# A minibinder for a Bacillaceae DUF1878 family protein

Target, a DUF1878 family protein from Bacillaceae: MDSLEKRLATLEYYHTLMLQMIEPNRFPFYHLVMERGLTREEIEELYAICDELTYLHEEQKAQGLVIFTDLLTQFAGQLNEKLEIVETVQALSKQGLYKSLMNDFIALM

Starting binder: GEGEEQALIRELQRILRELREAARDLDAARGAVRASGGDPELDEAIRAAFLRVLAAIKANQNEADRAQRRIDRMRRRRQ

Predicted complex (target, then binder):
């Protein structure tokens, strides 16, 4: 039976090789997720945060607001500790995830 | 103990409210600078302060979450 440790090391190496095959600018958020080691649950929590903030964002725009500082501070407070605020906002926007919300956050930074 | 952790969480939540107000104030100050001719050194100083406030919000929320996890562990051990 192969050592479980040797099999894990081989899979980790293959994962590193696959990351090298991905153009860094095509999927910057997925690349960030893998680099920071977010689990599936942690990613789903981030999407839930962004979904809620997107709903609030659309309501606030319909009310005539054009500045969304309160949403950004909520995002900052809820963001997983493994992720940095500016880097994550830029990665989501560049990958086209939550782009309207993230572009309004970028405007505040 | 659990009561000490709950007191810490309450204090961190108070600080978080103050930091959110500071973020609003810094954003308003940045708008005023831009309306007054857009001095780039002052704009950058306000932006840098705003980013520090965002980082403080994140750090204080992370600490509150850690305190809550300590409470949860204490409750599980008593069961």
């Amino acid at each position: 039976m192969d050592s479980l440790e040797k099999r894990l090391a081989t899979l980790e190496y293959y994962h590193t090789l696959m990351l090298q095959m991905i153009e860094p600018n095509r999927f910057p958020f997925y690349h960030l997720v893998m680099e920071r080691g977010l689990t599936r649950e942690e990613i789903e929590e981030l999407y839930a945060i962004c979904d809620e903030l997107t709903y609030l964002h659309e309501e606030q725009k319909a009310q005539g607001l054009v500045i969304f500082t309160d949403l950004l501070t909520q995002f900052a407070g809820q963001l997983n500790e493994k992720l940095e605020i500016v880097e994550t906002v830029q990665a989501l926007s560049k990958q086209g995830l939550y782009k309207s919300l993230m572009n309004d956050f970028i405007a505040l930074m | 103990g659990e009561g000490e952790e709950q007191a810490l969480i309450r204090e961190l939540q108070r600080i978080l409210r103050e930091l959110r107000e500071a973020a609003r104030d810094l954003d308003a100050a940045r708008g005023a600078v831009r309306a007054s001719g857009g001095d780039p050194e002052l704009d950058e100083a306000i932006r840098a302060a705003f980013l520090r406030v965002l980082a403080a919000i994140k750090a204080n929320q992370n600490e509150a979450d850690r305190a809550q996890r300590r409470i949860d562990r204490m409750r599980r051990r008593r069961q």

All structures and binding effects described here are computed predictions rather than laboratory measurements.

## Helix 1 and the middle of helix 2

Q: In round 1, would you expect L16I to destabilise the binder–target complex?

A: No, the complex is predicted to be stabilised, and this variant becomes the parent sequence for the next mutations. Neither side chain at this helix 1 position keeps contact with the target. However, binder R20 gains hydrogen bonds to target T73 and the D70 backbone, so isoleucine may act indirectly, by adjusting how the helix sits.

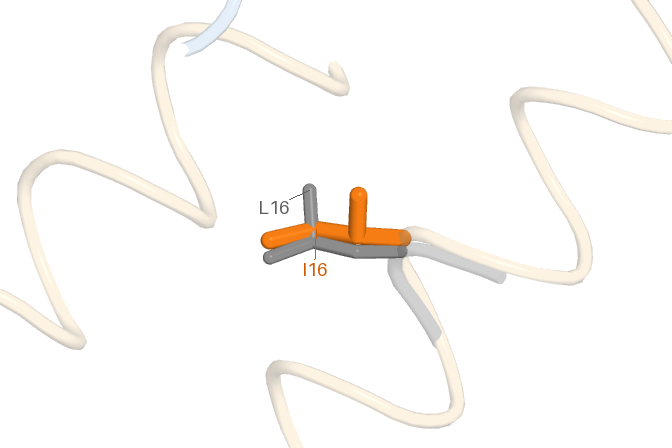
L16I, with the old side chain gray and the new one orange; target residues, blue in close-ups, are too distant to appear here. These views use one predicted model apiece and draw its polar contacts as dashes; the text counts only contacts that most of the models share.

Q: In round 2, does K58Y leave binding intact?

A: No, it severely impairs predicted binding. The binder's lysine, on helix 2, lies against target L79 and I85 and hydrogen-bonds to the backbone of E81 and L83. The tyrosine variant cannot be placed reliably, perhaps because its long, rigid ring does not fit this target loop.

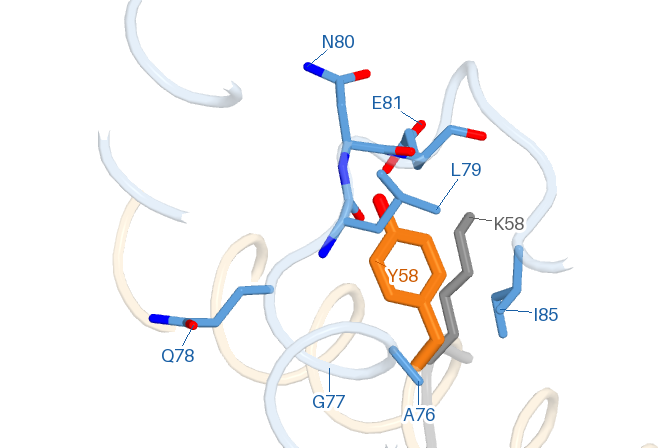
K58Y laid onto the parent sequence's pose, near target L79, N80, E81 and I85.

Q: Round 3's L54Y would impair recognition of the target. True?

A: True, predicted recognition is greatly impaired. Binder L54, on helix 2, nestles among target L72, T73, A76, I85 and M109. With tyrosine, no dependable binding arrangement emerges, suggesting that this largely nonpolar patch lacks room for a ring and its hydroxyl.

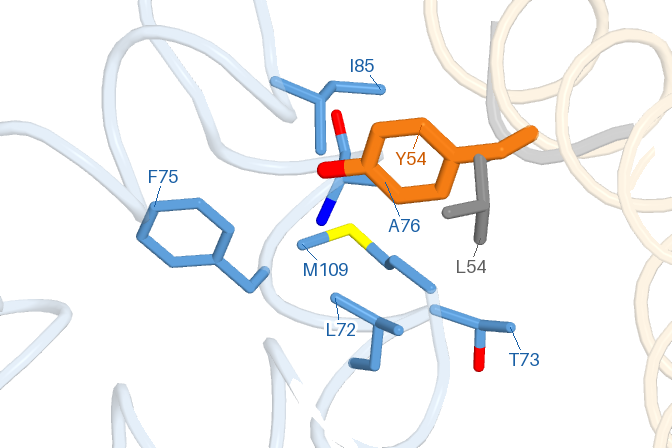
L54Y laid onto the parent sequence's pose, among target L72, T73, A76, I85 and M109.

## The arginines of helix 1

Q: Before I order round 4's R24Y variant, does it bind better or worse than the parent sequence?

A: Worse; predicted binding drops. Binder R24 forms a salt bridge with target D70, whereas the uncharged tyrosine only grazes target T69. Losing the charge pair probably explains the drop.

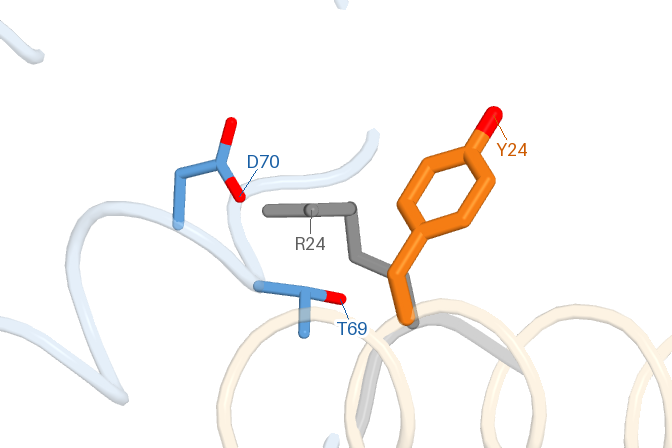
R24Y beside target T69 and D70.

Q: Does round 5's R30L variant bind more tightly than the parent sequence?

A: No; modelled binding is weaker. Binder R30 only brushes target L108 and M109, and leucine makes no lasting contact. So small a contact change leaves the result largely unexplained.

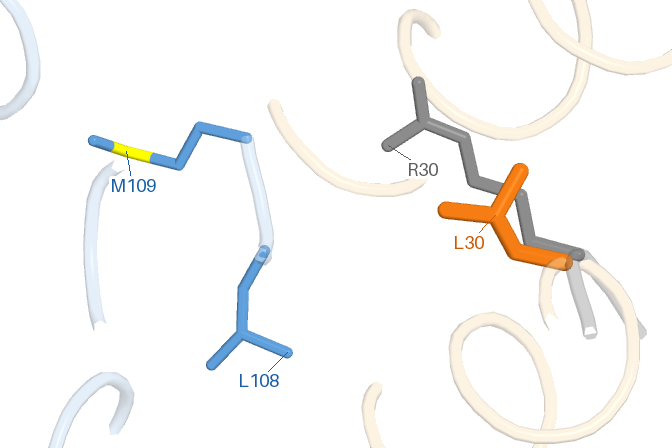
R30L near target L108 and M109.

Q: In round 6, would you expect R20T to destabilise the complex?

A: Yes, the complex is predicted to be destabilised. Threonine still rests against target T73 but lacks arginine's hydrogen bonds to that residue and the D70 backbone, presumably because it is too short. Binder L54 also loses touch with target M109. The parent sequence still carries only L16I.

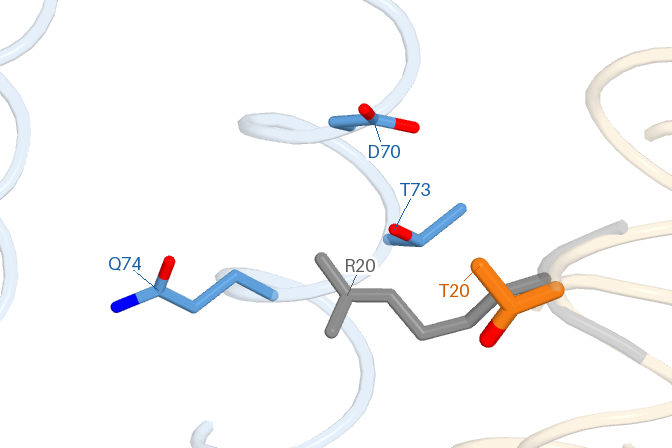
R20T with target D70, T73 and Q74.

## The target's 79–83 loop and neighbouring helices

Q: In round 7, does A22E+K58H leave binding intact?

A: Yes, and predicted binding improves, so both mutations join the parent sequence. Binder position 22, on helix 1, has no persistent target contact before or after. H58 keeps lysine's contacts with target L79 and I85 and also lies against A76 and E81. Its hydrogen bonds reach the target backbone at L79, N80 and L83, where lysine's reached E81 and L83. The compact ring appears to suit the loop, but this round cannot assign credit to either mutation.

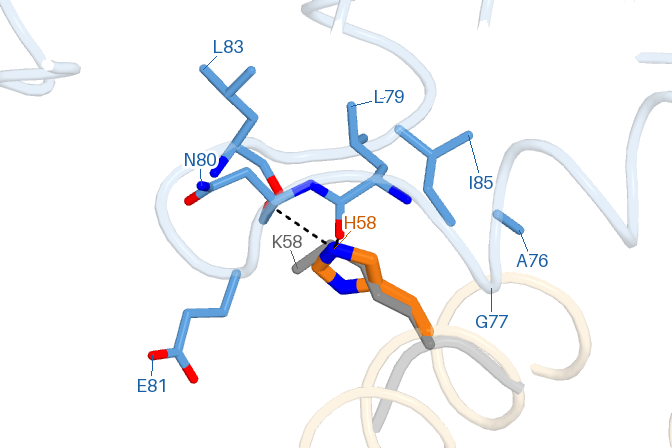
K58H with target A76, L79, N80, E81, L83 and I85.

Q: Round 8's I57L would impair recognition of the target. True?

A: True, recognition is predicted to suffer. Binder I57, on helix 2, touches target T73 and A76, while leucine keeps only T73. Binder R20 also loses its hydrogen bond to the target's D70 backbone, and binder L54 parts from target I85. The side chains are equal in size, so the position of the branch seems to matter.

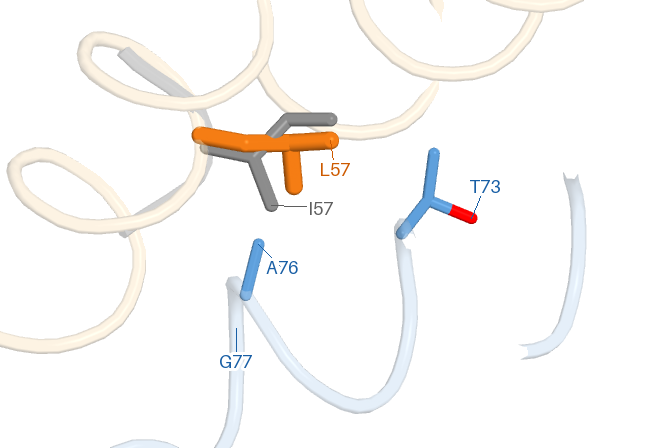
I57L beside target T73, A76 and G77.

Q: I'm considering round 9's D27V variant. Does it bind better or worse than the parent sequence?

A: Better; computed binding improves, and D27V is carried forward. On binder helix 1, aspartate's hydrogen bond to target T69 gives way to valine's packing against T69 and L108, although binder F50 loses its own T69 contact. A small nonpolar group plausibly sits more comfortably beside the target's leucine than a charged one that prefers water.

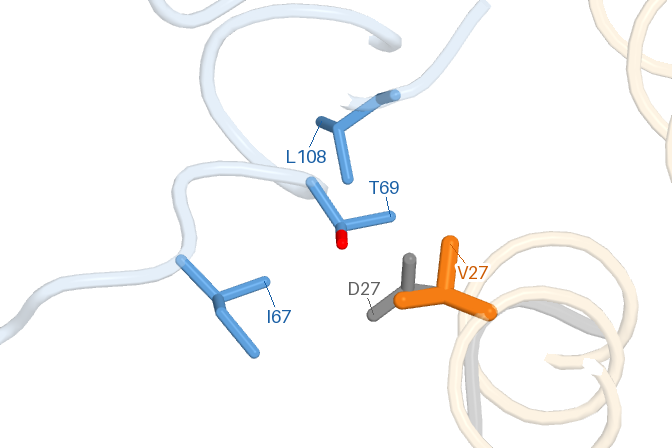
D27V with target I67, T69 and L108.

Q: Does round 10's H58K variant bind more tightly than the parent sequence?

A: No, predicted binding is essentially unchanged, and H58 stays. The restored lysine lies against target A76, L79 and I85 and hydrogen-bonds to the backbone of N80, E81 and L83. Meanwhile binder R24 gains contact with target T69, and binder I57 loses target A76. Either side chain apparently serves the loop, which cautions against crediting histidine alone for round 7.

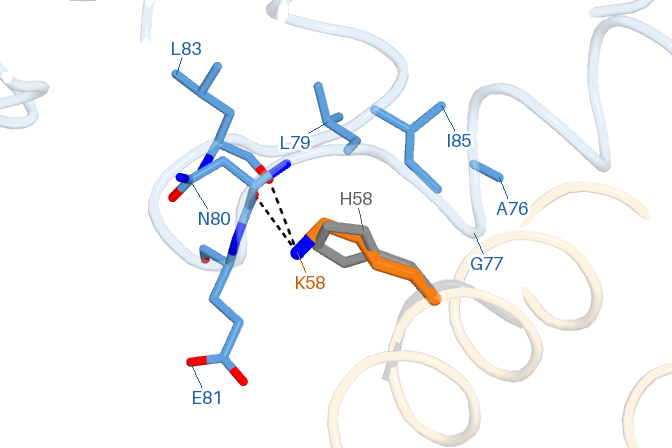
H58K with target A76, L79, N80, E81, L83 and I85.

Q: In round 11, would you expect L54W to destabilise the complex?

A: Yes, a large destabilisation is predicted. The binder's leucine fits against target L72, T73, A76 and I85, but the tryptophan variant finds no convincing placement. Together with L54Y, this suggests that large aromatic rings overfill the site.

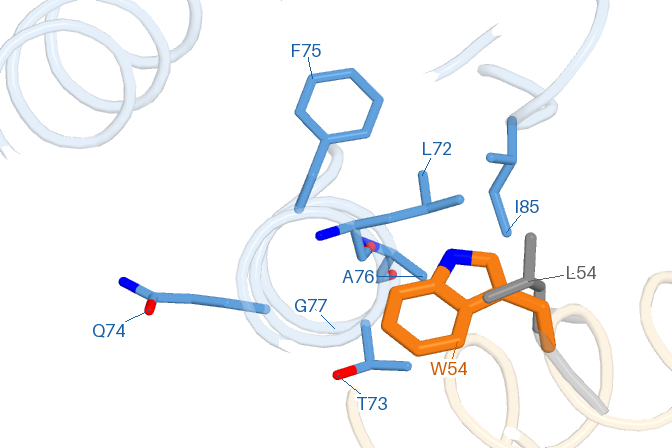
L54W laid onto the parent sequence's pose, among target L72, T73, A76 and I85.

Q: In round 12, does V27Y+H58Y leave binding intact?

A: No, modelled binding is badly impaired, and the binder's position becomes uncertain. The pair replaces both the valine against target T69 and L108 and the histidine holding the target loop. Tyrosine at binder position 58 is damaging alone in round 2 and may suffice here, so the effect of V27Y remains unknown.

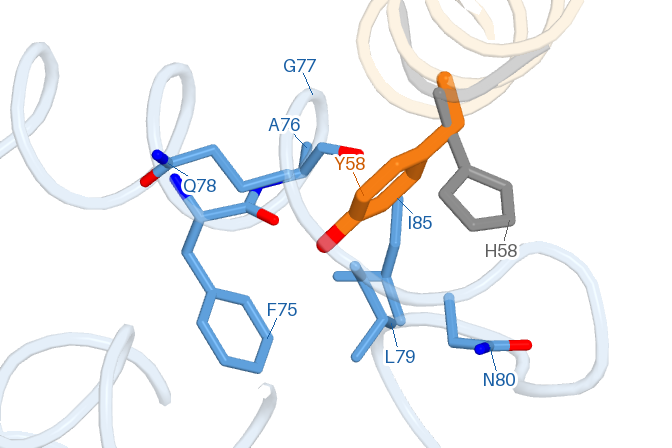
H58Y laid onto the parent sequence's pose, near target A76, L79, N80 and I85.

## The rim and centre of the interface

Q: Round 13's R20K+R30H would impair recognition of the target. True?

A: True, predicted recognition falls sharply. Binder K20 retains none of arginine's contacts with target D70 and T73, and binder H30 loses the faint touch on target L108 and M109. The binder shifts, and its H58 loses target A76 and the hydrogen bond to the N80 backbone. Positive charge alone may not replace arginine's broad hydrogen-bonding group at position 20, though neither mutation is tested separately.

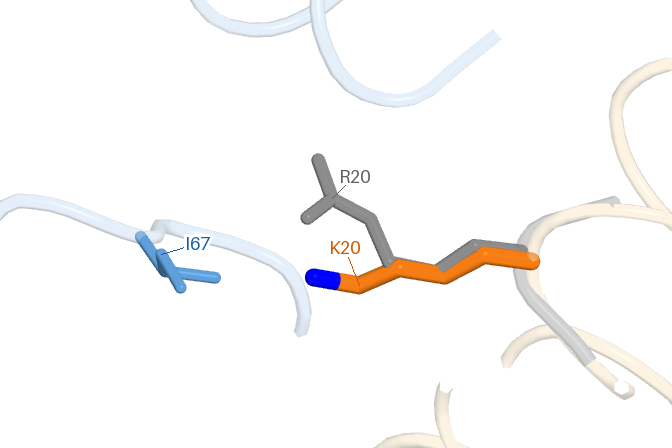
R20K near target I67, with the old binder laid onto the new pose.

Q: If I order round 14's R47F+L54A, should I expect better or worse binding than the parent sequence gives?

A: Much worse; predicted binding drops steeply. On binder helix 2, F47 touches target I85, V86 and M109 but lacks arginine's hydrogen bond to the M109 backbone. Binder A54 keeps target T73 and A76 while losing L72 and I85.

The binder moves, bringing its A23 and F50 against target T73 and letting its R34 hydrogen-bond to the target's M109 backbone, while its R20 releases target D70 and T73. An underfilled centre could explain the decline, but the two mutations' effects cannot be separated.

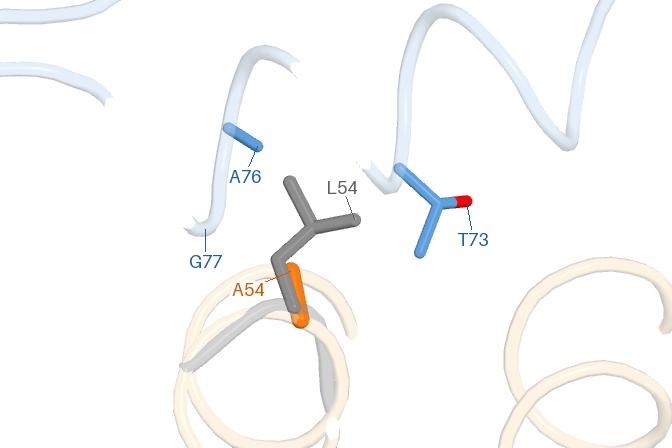
L54A near target T73, A76 and G77, with the old binder laid onto the new pose.

Q: Does round 15's H58V variant bind more tightly than the parent sequence?

A: No; computed binding is far weaker. Valine still touches target A76 and I85 but gives up the packing and backbone hydrogen bonds along the loop. Binder L54 also loses target A76. This position seems to need reach and a hydrogen-bonding side chain, and valine offers neither.

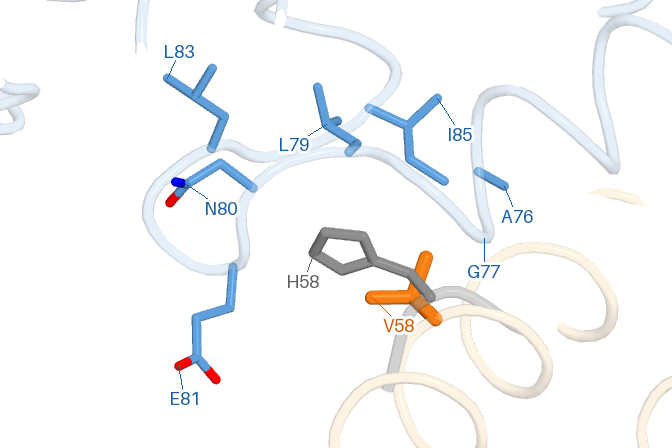
H58V with target A76, L79, N80, E81, L83 and I85.

Q: In round 16, would you expect R66Y to destabilise the complex?

A: No, predicted stability stays about the same, and the parent sequence keeps R66. On binder helix 2, tyrosine replaces the salt bridge to target E81 with a hydrogen bond and packing, while binder H58 loses its bond to the target's L83 backbone. The gains and losses may roughly cancel.

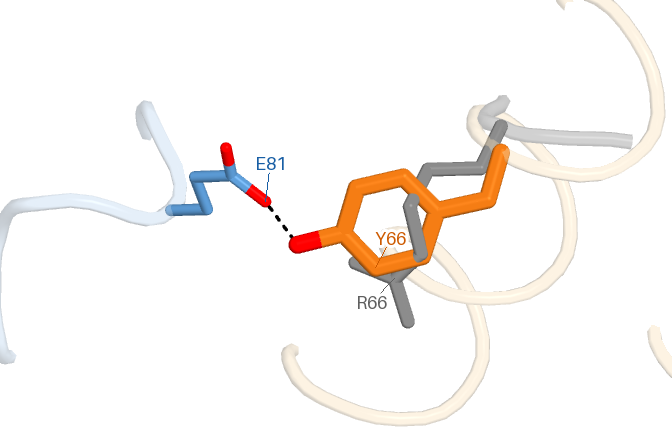
R66Y beside target E81.

## The whole interface

The best design carries L16I+A22E+D27V+K58H. It is predicted to bind far better than the starting binder, and its interface is modelled with confidence.

Final binder: GEGEEQALIRELQRIIRELREEARDLVAARGAVRASGGDPELDEAIRAAFLRVLAAIHANQNEADRAQRRIDRMRRRRQ

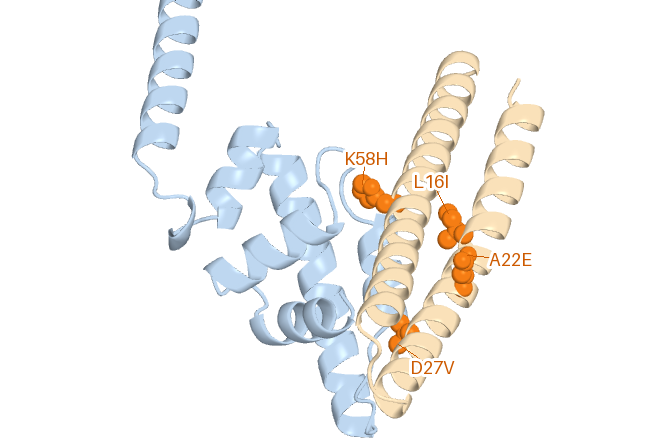
The final complex, with the target pale blue, the binder pale orange and the side chains that differ from the start as orange spheres.

The predictions favor a closely fitted nonpolar centre, with binder L54 and I57 against the target helix bearing T73 and A76, and a small nonpolar V27 beside target T69 and L108. At binder position 58, they favor histidine or lysine, both able to hydrogen-bond to the target loop's backbone.

Around that centre, they favor binder R20 for hydrogen bonds and R24 for its salt bridge to target D70. Binder I16 and R30 are also preferred despite little or no direct contact, while position 66 accepts arginine or tyrosine. Binder R47, F50, L51, Q61 and N62 contact the target too, but no round isolates their roles.

The predicted liabilities are large aromatics at binder position 54, tyrosine or valine at 58, leucine at 57, aspartate at 27, and replacing the arginines at 20, 24 and 30.